A glycine stands out among the methionines, leucines and arginines of this helical site, where its lack of a side chain leaves room for a partner. The target is a DksA C4-type domain-containing protein from Myxococcia, possibly a single domain of it, and the binder is a nanobody. All structures and effects here come from comparing predicted complexes, and none is measured.

Target: MSDSSPYTDKANVARWRTRLMHKGMEVNGQLTALLARQNATMATLKLPNEMEPGETKEEKLRRYLNQIIAAQRRLGSEGFGKCATCGVQLPVLALDDAPWLEECGACFAQSHSNALPF

Starting nanobody: QVQLQESGGGLVQPGGSLRLSCAASGFTVSGFVMGWFRQAPGKEREFVAASSSVIGSTNYADSVKGRFTISTDNAKNTVYLQMNSLNSGDTAVYYCAAQYIVSEDYSDEELYVYWGQGTQVTVSS

Predicted complex (target, then binder):
């Protein structure tokens, strides 16, 4: 019975929903400050520091907001907490910290390190 | 803690006008894309109007363009929908909603993360 699954457990879903909401408000606040020509403070967001190649601060904020929106939409369903690339379940501990995660570590590393000279 | 509360719905005759209000709490409307959607009985929910103070843009569904006007009062943290020249096709429950300022697609309801409970507008034919 999947009722015992940690990924659909009501207490876990509630905790992840609260964290998604709070992080979304924080990231949206920084994006609106940036767009209003005010200084944005990325460090207070406690997001991973990695940047996509050539990514601006604005692009990073938008990327995380899109991840948060997608996670909020899938929260409580069987699609939540799975790697979008390979389908593996993400660890509950990782989702407790970052419920917006969309990739496992292996898929993330592969997509971000494959520039080869020819 | 985030809440959107619509008001101002009711019964109106064809050709009449109503102003809907959406009071927001838990966030500042000027930092979001604020939108209105509506759902008639037995129909899918549809986009009506949205605006962003930060981006400075406004978008309307074709069916309401020229008749409806979205506006904000930042001091009251409230969004309005002025509806003029109402007809029977405007009968619906109207929902206020908020989207982060991440997308230029104001009409995609799946991007709106906060929703009100709705207010009924009935245009008697």
């Amino acid at each position: 019975m999947s009722d015992s699954s940690p990924y659909t457990d009501k207490a876990n879903v509630a905790r992840w929903r609260t964290r998604l909401m709070h992080k979304g408000m924080e990231v949206n606040g920084q994006l609106t400050a940036l767009l209003a020509r005010q200084n944005a403070t990325m460090a207070t967001l406690k997001l991973p520091n990695e940047m996509e190649p050539g990514e601006t601060k604005e692009e990073k904020l938008r990327r995380y907001l899109n991840q948060i929106i997608a996670a909020q939409r899938r929260l409580g369903s069987e699609g939540f907490g799975k790697c979008a690339t390979c389908g593996v379940q993400l660890p509950v501990l990782a989702l407790d910290d970052a419920p917006w995660l969309e990739e496992c570590g292996a898929c993330f590393a592969q997509s971000h390190s494959n520039a080869l000279p020819f | 803690q985030v809440q959107l509360q619509e008001s101002g719905g009711g019964l109106v005759q064809p050709g009449g006008s109503l102003r809907l209000s959406c009071a927001a709490s838990g966030f500042t409307v000027s930092g979001f894309v604020m939108g209105w959607f509506r759902q008639a009985p037995g129909k899918e929910r549809e986009f009506v109007a949205a605006s962003s103070s930060v981006i400075g843009s406004t978008n309307y569904a074709d069916s309401v363009k020229g008749r409806f006007t979205i506006s904000t009062d930042n001091a009251k943290n409230t969004v309005y929908l002025q509806m003029n020249s109402l007809n029977s096709g405007d009968t619906a429950v109207y929902y206020c909603a908020a989207q982060y300022i991440v997308s230029e697609d104001y009409s995609d309801e799946e991007l709106y993360v906060y929703w009100g409970q709705g207010t009924q507008v009935t245009v008697s034919s």

Numbering is sequential along each chain, not by an antibody scheme. Every mutation is in the nanobody, and each mutant is compared with the parent sequence, meaning the best design so far.

## Mutant 1: F27Y and Y100D

With F27Y and Y100D, predicted affinity falls sharply. In the parent sequence, F27 in CDR1 rests on target M25, while Y100 in CDR3 lies across target G24, N28, L65 and I69. The mutant has no reliable pose. A short, charged aspartate seems ill suited to that largely nonpolar patch, but this pair cannot separate the two mutations.

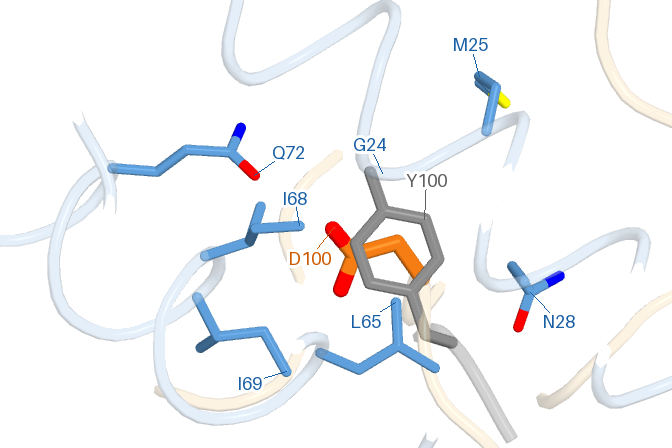
Y100D overlaid on the parent's pose near G24, N28, L65 and I69, with the old side chain gray, the new one orange and target residues blue. These views use one predicted model apiece and draw its polar contacts as dashes; the text goes by what most predictions agree on, which may be fewer bonds.

## Mutant 2: G31N and I101T

G31N with I101T comes out roughly neutral for predicted affinity. CDR1 position 31 keeps its backbone hydrogen bond to target N28. In CDR3, threonine retains isoleucine's backbone bonds to target N28 and R62 and its packing on T32 and L35. It loses L31 but adds a hydrogen bond to N28, perhaps an even trade.

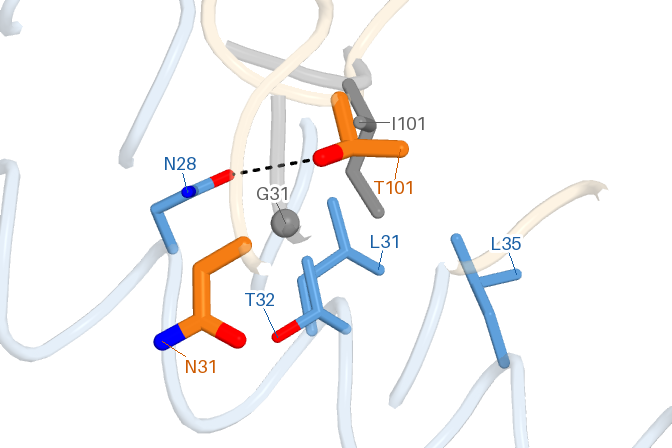
I101T and G31N beside target N28, L31, T32 and L35.

## Mutant 3: Y100R

For Y100R, the computed result is much weaker binding. Tyrosine's packing around target G24 gives way to an uncertain pose. Arginine has the reach, but probably cannot stand in for an aromatic ring against L65 and I69.

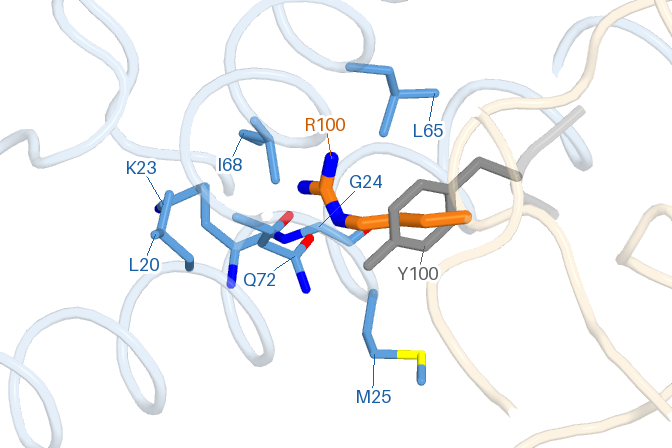
Y100R overlaid on the parent's pose near target G24, M25, L65 and Q72.

## Mutant 4: Y100E

Y100E is a large predicted step down from the parent sequence. Again, no dependable pose emerges. Since both charges fare badly, the likely trouble is losing tyrosine, whatever the sign of its replacement.

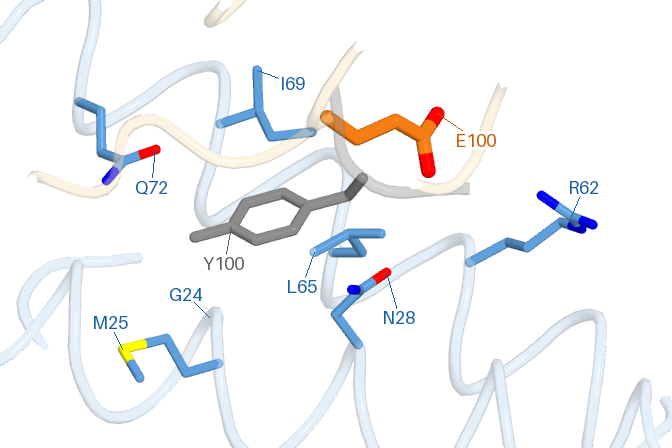
Y100E with target G24, N28, L65 and I69.

## Mutant 5: G31K and Y114T

The G31K, Y114T mutant shows essentially unchanged predicted binding. K31 keeps the backbone bond to target N28 and adds packing on T32. In CDR3, Y114 covered target M21 and M25, whereas threonine only grazes M21. The nanobody's framework V2 now reaches M25, so the gains may offset the loss.

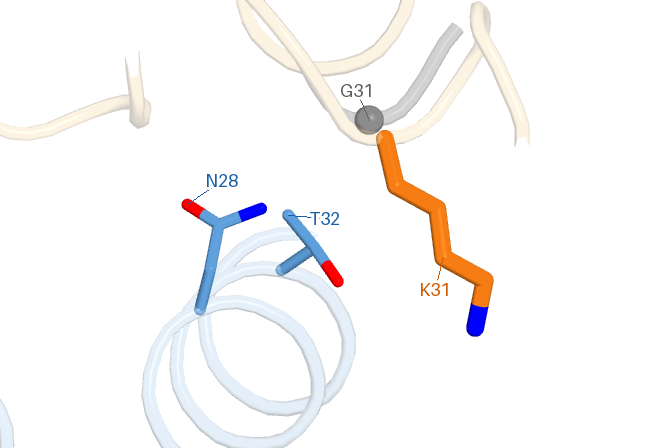
G31K beside target N28 and T32.

## Mutant 6: F27Y

As for F27Y alone, the nanobody is expected to bind about as well as before. Either ring packs on target M25. That points to Y100D as the damaging half of mutant 1.

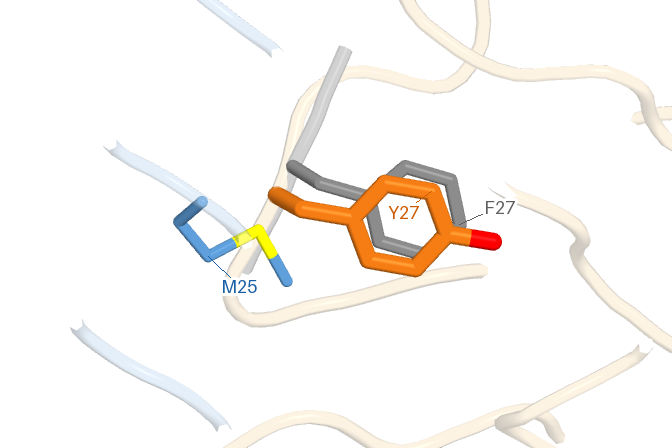
F27Y beside target M25.

## Mutant 7: G31Y and V54A

With G31Y and V54A, modelled affinity drops. Y31 keeps the bond to target N28 and adds packing and a backbone bond at T32. In CDR2, V54 covered target T32 and L35, but alanine hardly reaches T32. Elsewhere, nanobody E110 gains a backbone bond to target R73, and Y114 leaves target M21. Lost nonpolar packing may explain the drop, though neither mutation is isolated.

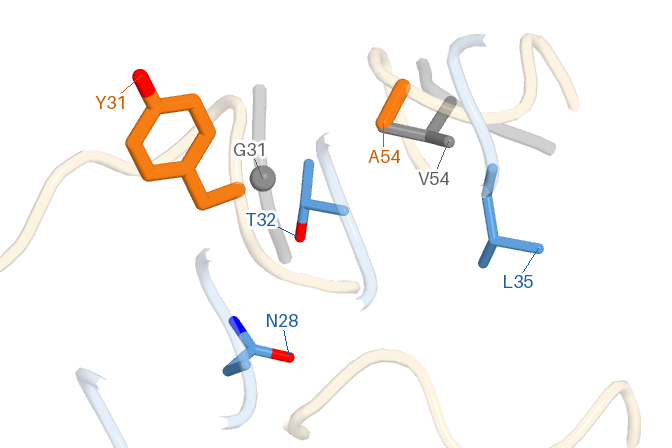
G31Y and V54A near target N28, T32 and L35.

## Mutant 8: G31Q

G31Q rates as neutral for predicted affinity. Glutamine adds packing on target T32 and preserves the bond to N28. That bond uses the nanobody's backbone, which probably explains why several side chains are tolerated here.

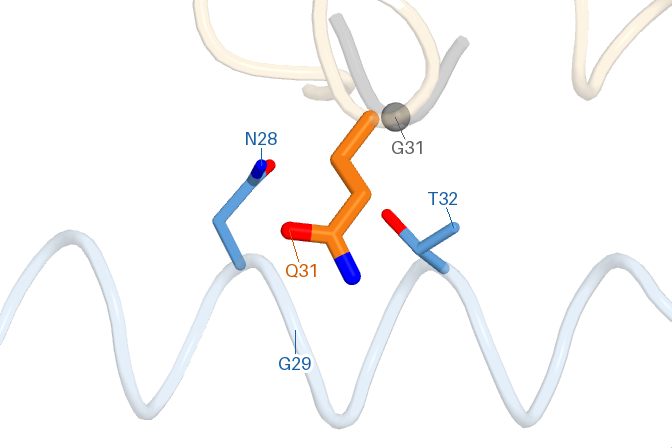
G31Q beside target N28, G29 and T32.

## Mutant 9: E110A

Computed binding for E110A is about the same. E110 in CDR3 packs on target R73 and forms a salt bridge with it, while alanine merely brushes I69 and R73. The charge pair apparently adds little, as is common when water competes for both partners.

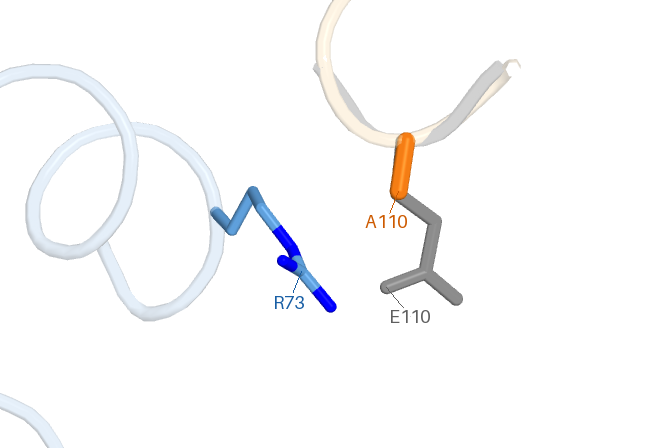
E110A near target R73.

## Mutant 10: I101P and E110W

I101P with E110W is a large predicted improvement on the parent sequence. P101 keeps the backbone bond to target R62 but loses the one to N28, along with packing on L31, T32 and L35. Nanobody V102 also loses its backbone bond to R62. W110 packs on target R73 without a salt bridge.

These contacts alone do not explain the gain. Proline may stiffen CDR3, and tryptophan offers arginine a broad aromatic face, but neither can be credited separately. Both mutations enter the parent sequence.

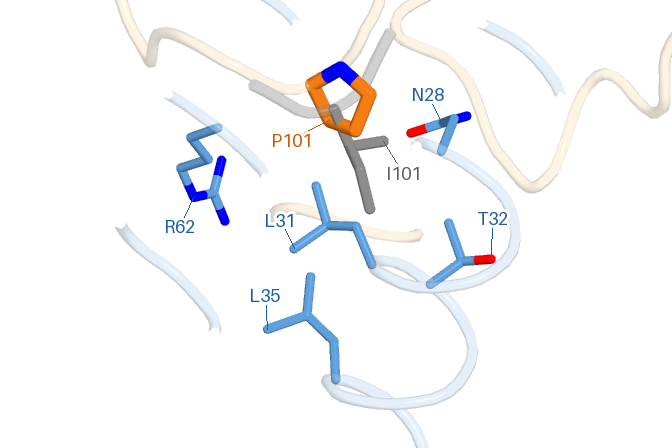
I101P with target N28, L31, T32, L35 and R62.

## Mutant 11: G26R and V113F

The G26R, V113F mutant shows far poorer predicted binding. CDR1 position 26 only skims target M25 with either residue. In CDR3, V113 packs on target I69 and Q72, while phenylalanine keeps only Q72. The ring may be too bulky, although replacing glycine could also strain CDR1.

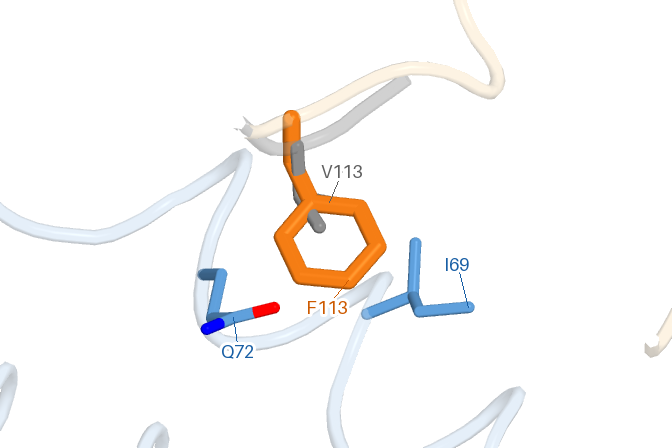
V113F beside target I69 and Q72.

## Mutant 12: L111F

As for L111F, predicted binding ends up about where it was. This CDR3 leucine lightly touches target I69, and phenylalanine lightly touches N66 and I69, while nanobody V102 loses its packing on I69. The extra bulk seems to buy nothing.

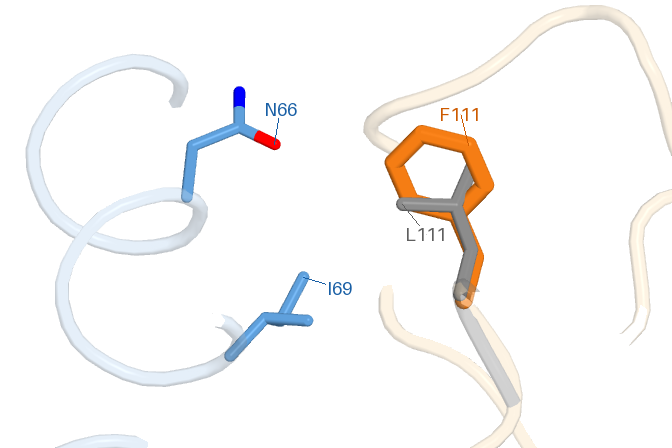
L111F near target N66 and I69.

## Mutant 13: I55Y

With I55Y, predicted affinity rises. The CDR2 isoleucine has no consistent target contact, but tyrosine hydrogen bonds to target R62. Nanobody E109 also gains a backbone bond to target R73. A longer side chain with a polar tip plausibly puts an idle position to work, and I55Y joins the parent sequence.

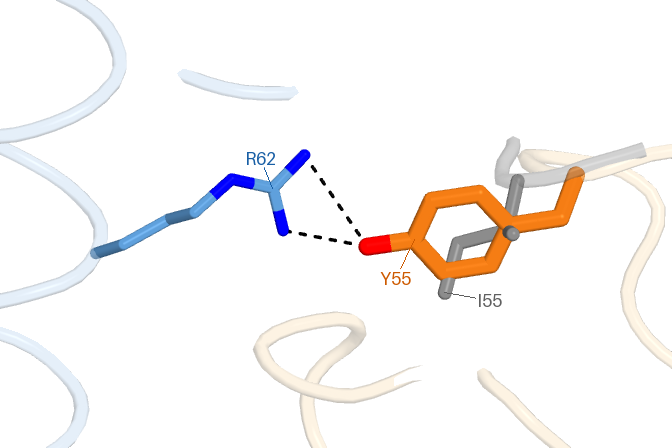
I55Y beside target R62.

## Mutant 14: E109D

E109D registers as roughly neutral in the prediction. The shorter CDR3 residue loses its backbone bond to target R73, as does nanobody W110, and L111 leaves target I69. Meanwhile, V54 picks up target L35 and V102 regains its backbone bond to R62. The contacts seem to redistribute without net benefit.

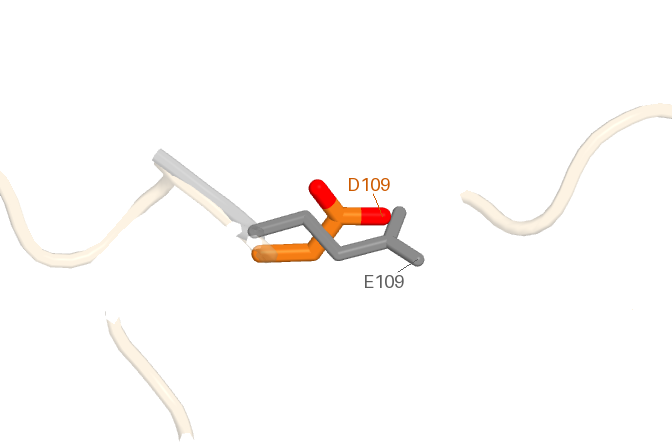
E109D, with no target residue close enough to be drawn.

## Mutant 15: Y100F

Y100F is computed to bind much more weakly. Only a hydroxyl is removed, yet the packing on target G24, N28, L65 and I69 gives way to an uncertain pose. Y100 shows no hydrogen bond to the target, so its contacts do not explain this. Evidently a ring alone is not enough.

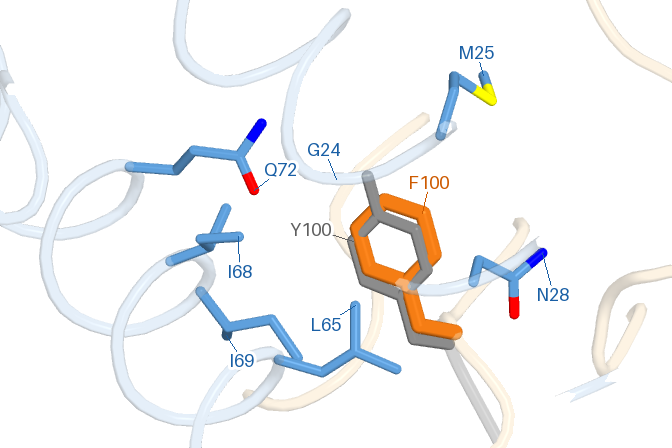
Y100F with target G24, N28, L65 and I69.

## Mutant 16: P101V and W110E

P101V with W110E is a predicted step back from the parent sequence. Valine keeps the backbone bond to target R62, restores the one to N28 and packs on L31. W110 by now packs on target I69, A70 and R73, whereas glutamate keeps only the backbone bond to R73.

Nanobody V54 and Y55 gain target L35, and V102 bonds to R62 but leaves N66. E109 loses its bond to target R73, and L111 leaves I69. This suggests that contacts near L35 cannot replace those around I69 and R73, though both positions again change together.

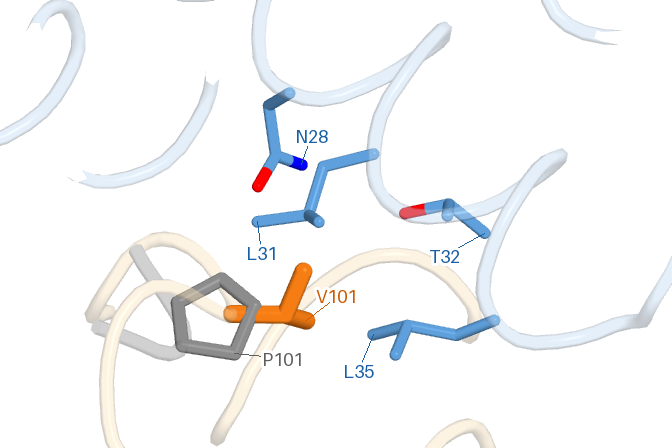
P101V beside target N28, L31, T32 and L35.

## Mutant 17: Y112I

The Y112I mutant shows far poorer predicted binding. Y112 in CDR3 makes a backbone bond to target R73, and with isoleucine no reliable pose is found. Isoleucine could in principle make that bond too, so the tyrosine may be supporting the loop's shape.

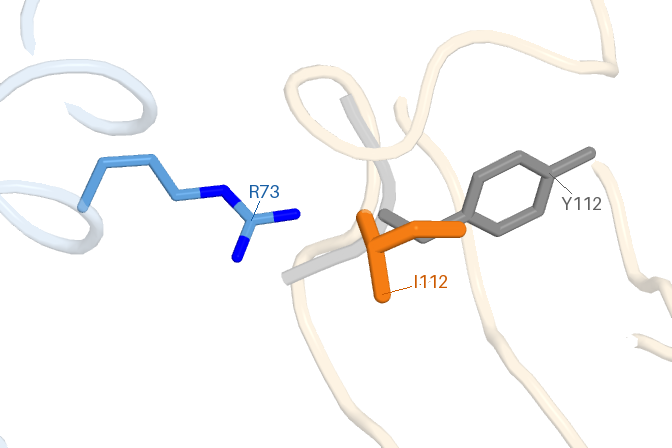
Y112I overlaid on the parent's pose near target R73.

## Mutant 18: Y114M

As for Y114M, the nanobody is predicted to bind much worse. Methionine still packs on target M21 and M25, but loses tyrosine's hydrogen bond to Q72. Nanobody V2 gains target M25, while V102 leaves N66 and I69, and E109 loses its bond to R73.

The Q72 bond may help seat CDR3. It is absent from the starting design, which could explain why Y114T, paired with G31K, is tolerated there.

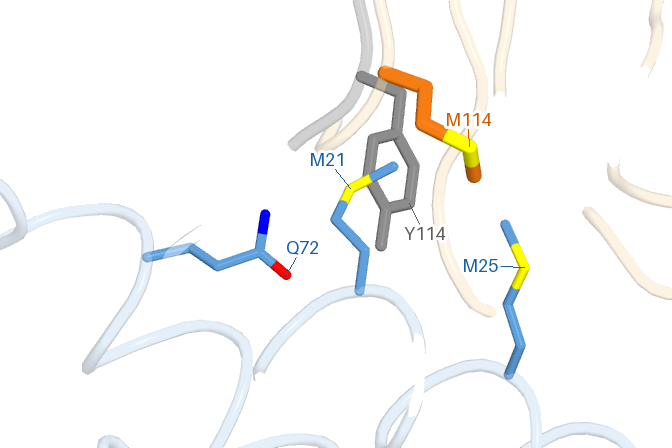
Y114M with target M21, M25 and Q72.

## What the predictions favor

The best design is mutant 13, which carries I55Y, I101P and E110W. It has a confidently modelled interface and is predicted to bind far better than the start.

Final nanobody: QVQLQESGGGLVQPGGSLRLSCAASGFTVSGFVMGWFRQAPGKEREFVAASSSVYGSTNYADSVKGRFTISTDNAKNTVYLQMNSLNSGDTAVYYCAAQYPVSEDYSDEWLYVYWGQGTQVTVSS

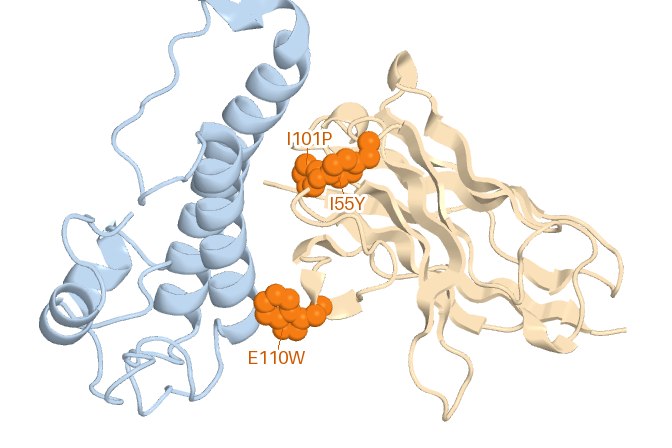
The final complex, with the target pale blue, the nanobody pale orange and side chains that differ from the start as orange spheres.

The predictions favor an interface carried mainly by CDR3, with tyrosine at nanobody position 100 over target G24, N28, L65 and I69. They favor P101 together with W110, whose large ring lies on target I69, A70 and R73. Y112 is best kept, as is Y114, which spans target M21, M25 and Q72. In CDR2, Y55 supplies a hydrogen bond to target R62.

Nanobody positions 27, 31, 109 and 111 tolerate some conservative or peripheral changes, and the starting salt bridge to target R73 appears dispensable. Avoid charge or even phenylalanine at 100, isoleucine at 112 and methionine at 114. The pairs G31Y with V54A, G26R with V113F, and P101V with W110E are also disfavored.